# Designing a minibinder against toxin CcdB

The binder covers a patch of strands, loops and a short stretch of helix on toxin CcdB from Sphingomonadales. This surface mixes leucine, valine and proline with charged side chains and accessible backbone.

Target sequence: MARFGVYLLPNGGLVLDCQSDHVDNVGTRLVVPLLPPDDMPAGLPALHPCFDIEGKRLMMATHLAGAVHSRLLKQPVSMLHHHQDRIMRALDILLTGF

Starting binder, 84 residues: SNRIDVARELLEEAQRAIASPPEEFEELVRRFLRRAARRLREAGFSYDEIRGIMENFEENVRDPRKKAIYRRVLEEVMRELAAQ

The binder meets this patch mainly through helices 1 and 3. Every structure here is a computed model, and every change in binding is a prediction, not a measurement. Each variant alters the running best and is compared with it.

## The edge of helix 3 and the binder's N terminus

Does p.Asp48Glu disrupt the binder's association with the target?

Result: No, predicted association is about the same. Either acid only grazes target Gln75, so the extra length finds nothing new. The starting design remains the running best.

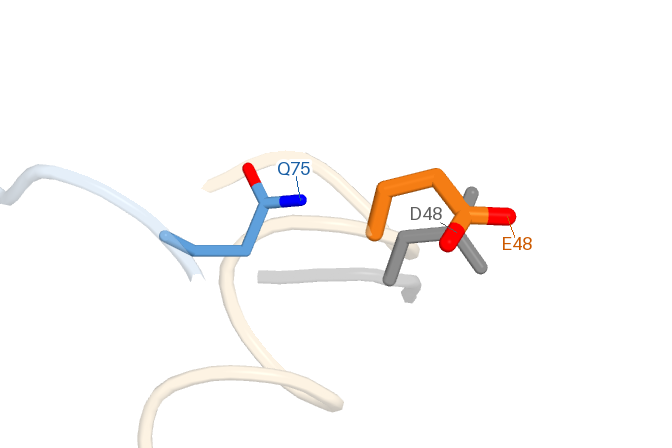
Binder p.Asp48Glu near target Gln75, with the old side chain in gray, the new one in orange and target residues in blue. Throughout, dashed lines are the polar contacts of just the one model drawn; only those that persist from model to model count as bonds in the text.

What is your call on p.Glu49Asp: keep, cut, or indifferent?

Result: Cut; predicted binding worsens. Binder Glu49 brushes target Gln75 and Pro76. The shorter aspartate yields no reliable model of the complex, so contacts cannot explain the loss.

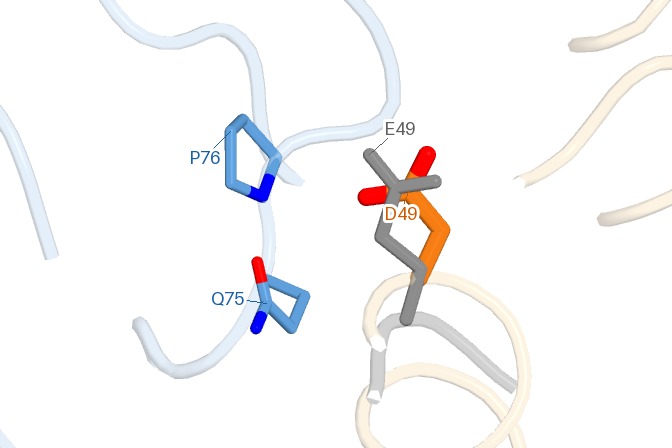
Binder p.Glu49Asp beside target Gln75 and Pro76.

Does p.Glu49Thr confer improved recognition of the target?

Result: No, modelled recognition hardly changes, and the replacement is dropped. Threonine and binder Ile53 both settle against target Val77. However, binder Arg3 loses its hydrogen bond to the Val77 backbone, and binder Ile4 leaves target Lys56. Gains and losses may cancel.

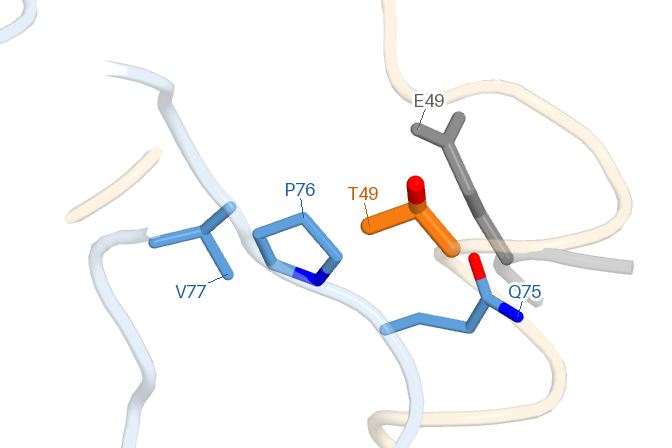
Binder p.Glu49Thr with target Gln75, Pro76 and Val77.

Would you expect p.Asn2Gln to make the binder stick better?

Result: No, it makes predicted binding worse. Binder Asn2, in the N-terminal loop, hydrogen-bonds to the backbone of target Glu54. A longer amide might not suit that spacing, but the variant's placement is too uncertain to tell.

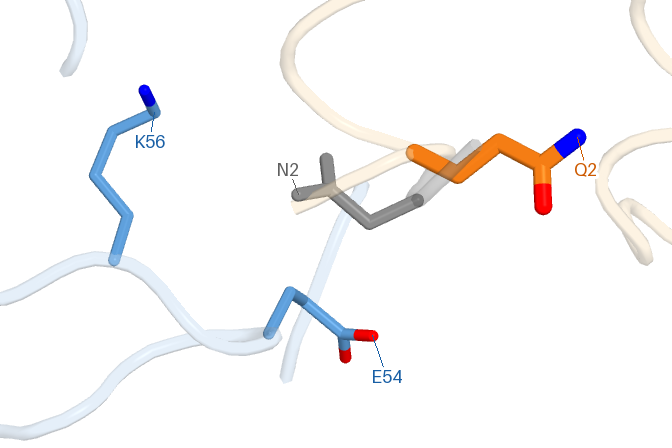
Binder p.Asn2Gln near target Glu54 and Lys56.

Does p.Glu49His disrupt association?

Result: Yes, association is predicted to suffer. A rigid ring replaces the flexible acid beside target Gln75 and Pro76. No dependable bound arrangement emerges, leaving the cause open.

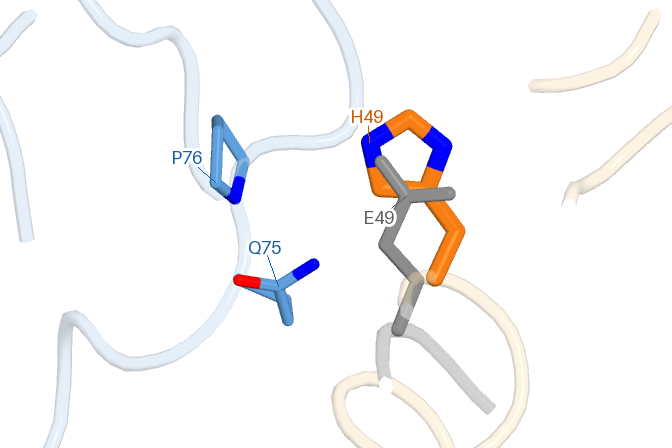
Binder p.Glu49His beside target Gln75 and Pro76.

Keep, cut, or indifferent on p.Glu49Gln?

Result: Keep; predicted binding improves, making this the running best. A glancing contact becomes a hydrogen bond to the backbone of target Pro76, although binder Ile4 loses touch with target Lys56. Glutamine has glutamate's reach but can donate a hydrogen bond to a backbone carbonyl, which plausibly explains the gain.

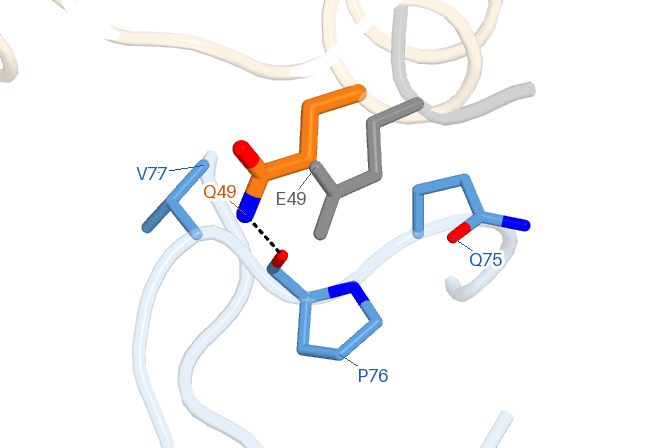
Binder p.Glu49Gln with target Gln75, Pro76 and Val77.

## Helix 1 and the loop before helix 3

Does p.Gln15Lys improve recognition?

Result: No, computed recognition is essentially unaffected, so glutamine stays. Binder Gln15, on helix 1, skims target Pro10, and lysine merely skims Asn11 as well. The position seems peripheral.

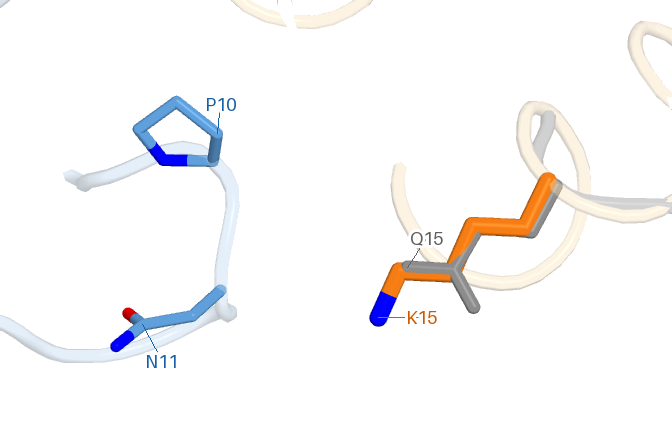
Binder p.Gln15Lys near target Pro10 and Asn11.

Does p.Phe45Tyr help the binder hold on to the target?

Result: No, modelled binding weakens. Either ring rests on target Val77 from this binder loop. With tyrosine, binder Ile53 also reaches Val77, while binder Glu55 loses contact with target Lys74. The added hydroxyl may shift how helix 3 sits.

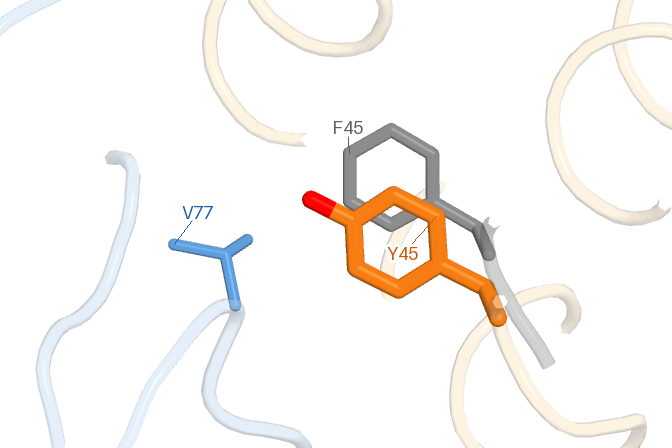
Binder p.Phe45Tyr against target Val77.

Is association disrupted by p.Ile4Val?

Result: Yes, predicted association is poorer. Both residues lie against target Leu14, Glu54 and Val77, so the contact partners alone do not explain it. Valine, one carbon smaller, probably fills this largely nonpolar site less fully.

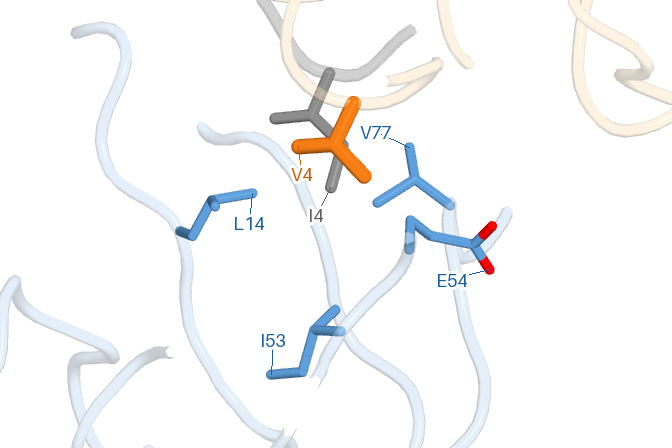
Binder p.Ile4Val among target Leu14, Ile53, Glu54 and Val77.

How would you call p.Arg8His: keep, cut, or indifferent?

Result: Cut; computed binding declines. Binder Arg8 hydrogen-bonds to the backbone of target Gly12 and lies along Leu14. Histidine keeps the bond but leans on Gly12 instead of Leu14. Its stiff ring may fit this spot awkwardly.

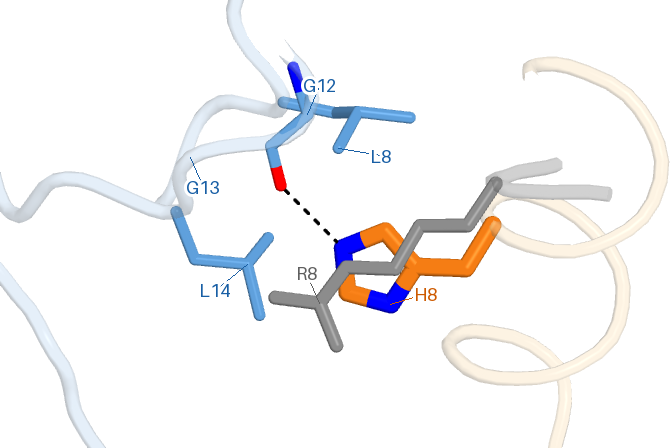
Binder p.Arg8His with target Leu8, Gly12 and Leu14.

Does p.Arg8Gln confer better recognition?

Result: Yes, predicted recognition improves, and this variant becomes the running best. Glutamine keeps the bond to target Gly12 and trades Leu14 for Leu8, while binder Asn2 gains packing against target Glu54. Since histidine also gives up Leu14, that loss cannot distinguish the two. A flexible, neutral amide may simply fit better than either a ring or a long cation.

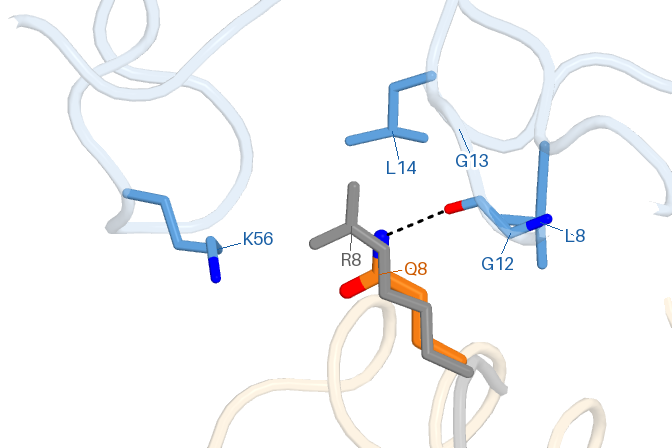
Binder p.Arg8Gln with target Leu8, Gly12, Leu14 and Lys56.

## Across the faces of helices 3 and 1

Do you think p.Glu59Lys makes the binder stick better?

Result: No, binding is expected to worsen. Binder Glu59, on helix 3, nestles against target Pro10 and Leu72 and forms a salt bridge with Arg71. Lysine preserves the packing but loses the bridge, and its positive charge is likely unwelcome beside arginine.

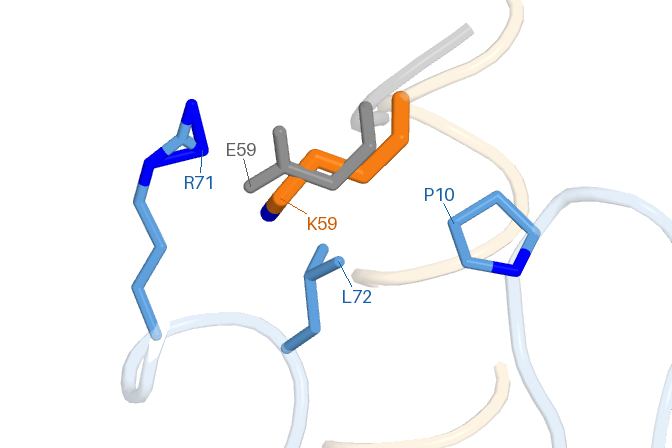
Binder p.Glu59Lys with target Pro10, Arg71 and Leu72.

Does p.Ile4Arg disrupt association?

Result: Yes, predicted association falls sharply. Isoleucine sits against target Leu14, Glu54 and Val77, whereas the arginine variant cannot be placed with confidence. A long, charged side chain probably fits poorly among the nonpolar residues, even with Glu54 nearby.

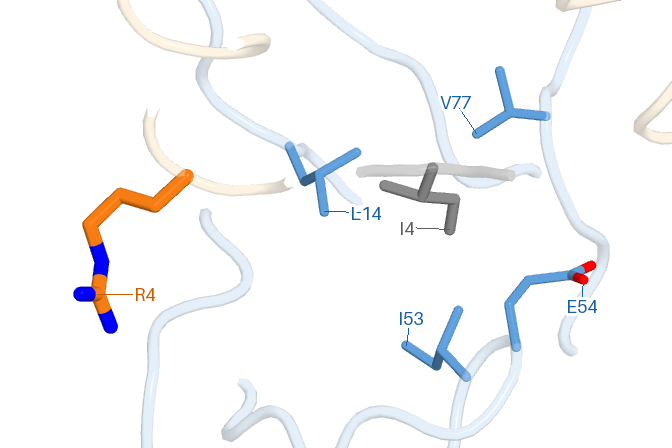
Binder p.Ile4Arg, laid onto the earlier design's pose, with target Leu14, Ile53, Glu54 and Val77.

Your call on p.Asn56Thr: keep, cut, or indifferent?

Result: Keep; predicted binding improves greatly, giving a new running best. Binder Asn56, on helix 3, hydrogen-bonds to the backbone of target Leu8. Threonine instead tucks against Leu9 and Pro10. Binder Glu59 also gains contact with target Lys74, and binder Asn60 with Pro10. Nonpolar packing here appears to be worth more than the hydrogen bond.

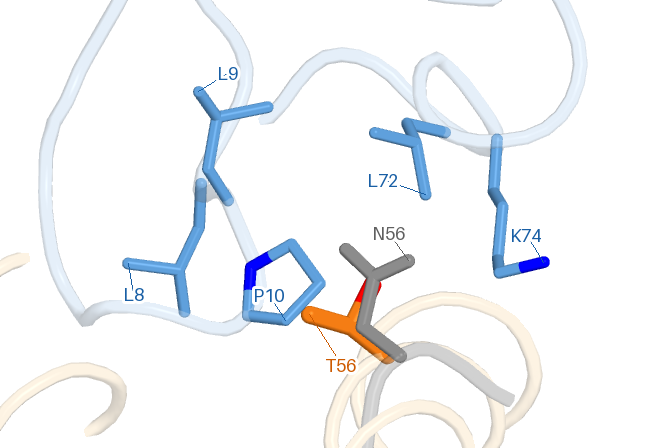
Binder p.Asn56Thr with target Leu8, Leu9, Pro10, Leu72 and Lys74.

Does p.Thr56Ser improve recognition?

Result: No, modelled recognition is far worse, so threonine stays. Serine gives up target Leu9 and Pro10 and bonds to the Leu8 backbone, as asparagine does. Binder Glu59 also loses its packing and salt bridge with target Lys74. Serine is threonine without the methyl group, which points to that group as the source of the advantage.

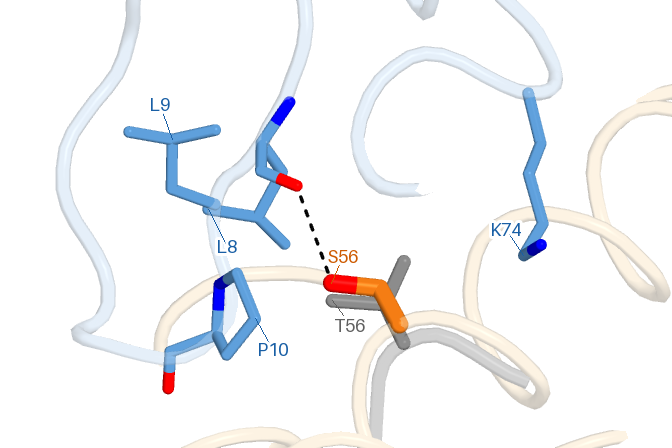
Binder p.Thr56Ser with target Leu8, Leu9, Pro10 and Lys74.

Would p.Gln49Ser give the binder a firmer grip?

Result: No, predicted binding drops, and glutamine is retained. The hydrogen bond to the backbone of target Pro76 disappears, leaving only faint contact with Gln75 and Pro76. Serine can donate a hydrogen bond but is presumably too short to make this one.

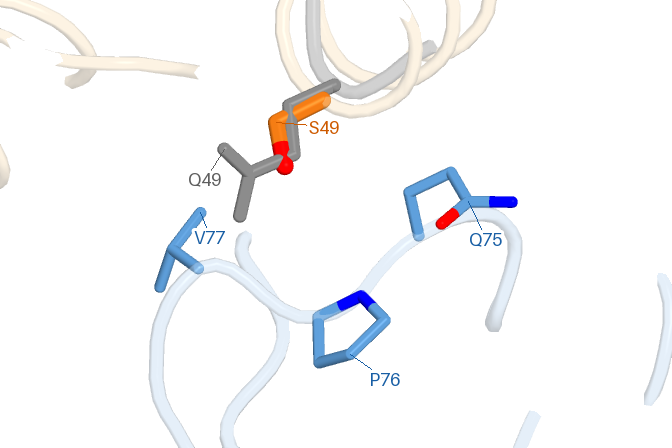
Binder p.Gln49Ser with target Gln75, Pro76 and Val77.

## The whole interface

The best design overall carries p.Arg8Gln + p.Glu49Gln + p.Asn56Thr. It is predicted to bind far better than the starting design, and its interface is modelled with confidence.

Final binder: SNRIDVAQELLEEAQRAIASPPEEFEELVRRFLRRAARRLREAGFSYDQIRGIMETFEENVRDPRKKAIYRRVLEEVMRELAAQ

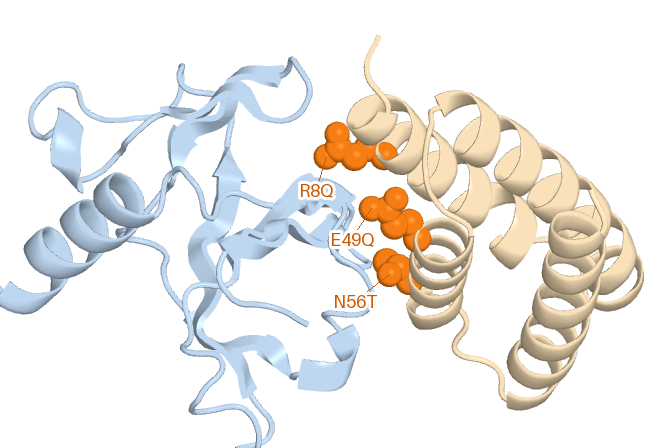
The whole final complex, with the target in pale blue, the binder in pale orange and side chains that differ from the start as orange spheres.

The predictions favor closely fitted nonpolar groups at three binder positions: threonine at 56 against target Leu9 and Pro10, isoleucine at 4 against Leu14 and Val77, and phenylalanine at 45 against Val77.

Around these, they favor amides that reach the target's backbone. Binder Gln8 bonds to Gly12, and also to Lys56 in the final model, while binder Gln49 bonds to Pro76. Binder position 59 does better with an acid, which pairs with target Arg71 and Lys74. Binder Arg3, Asp5, Leu11, Glu55 and Asn60 also make contacts but remain untested, and the replacements at 15 and 48 make little predicted difference.

Above all, the predictions argue against arginine at binder position 4 and against losing the methyl group at 56. They also disfavor glutamine at 2, valine at 4, histidine at 8, tyrosine at 45, lysine at 59, and aspartate, histidine or serine at 49.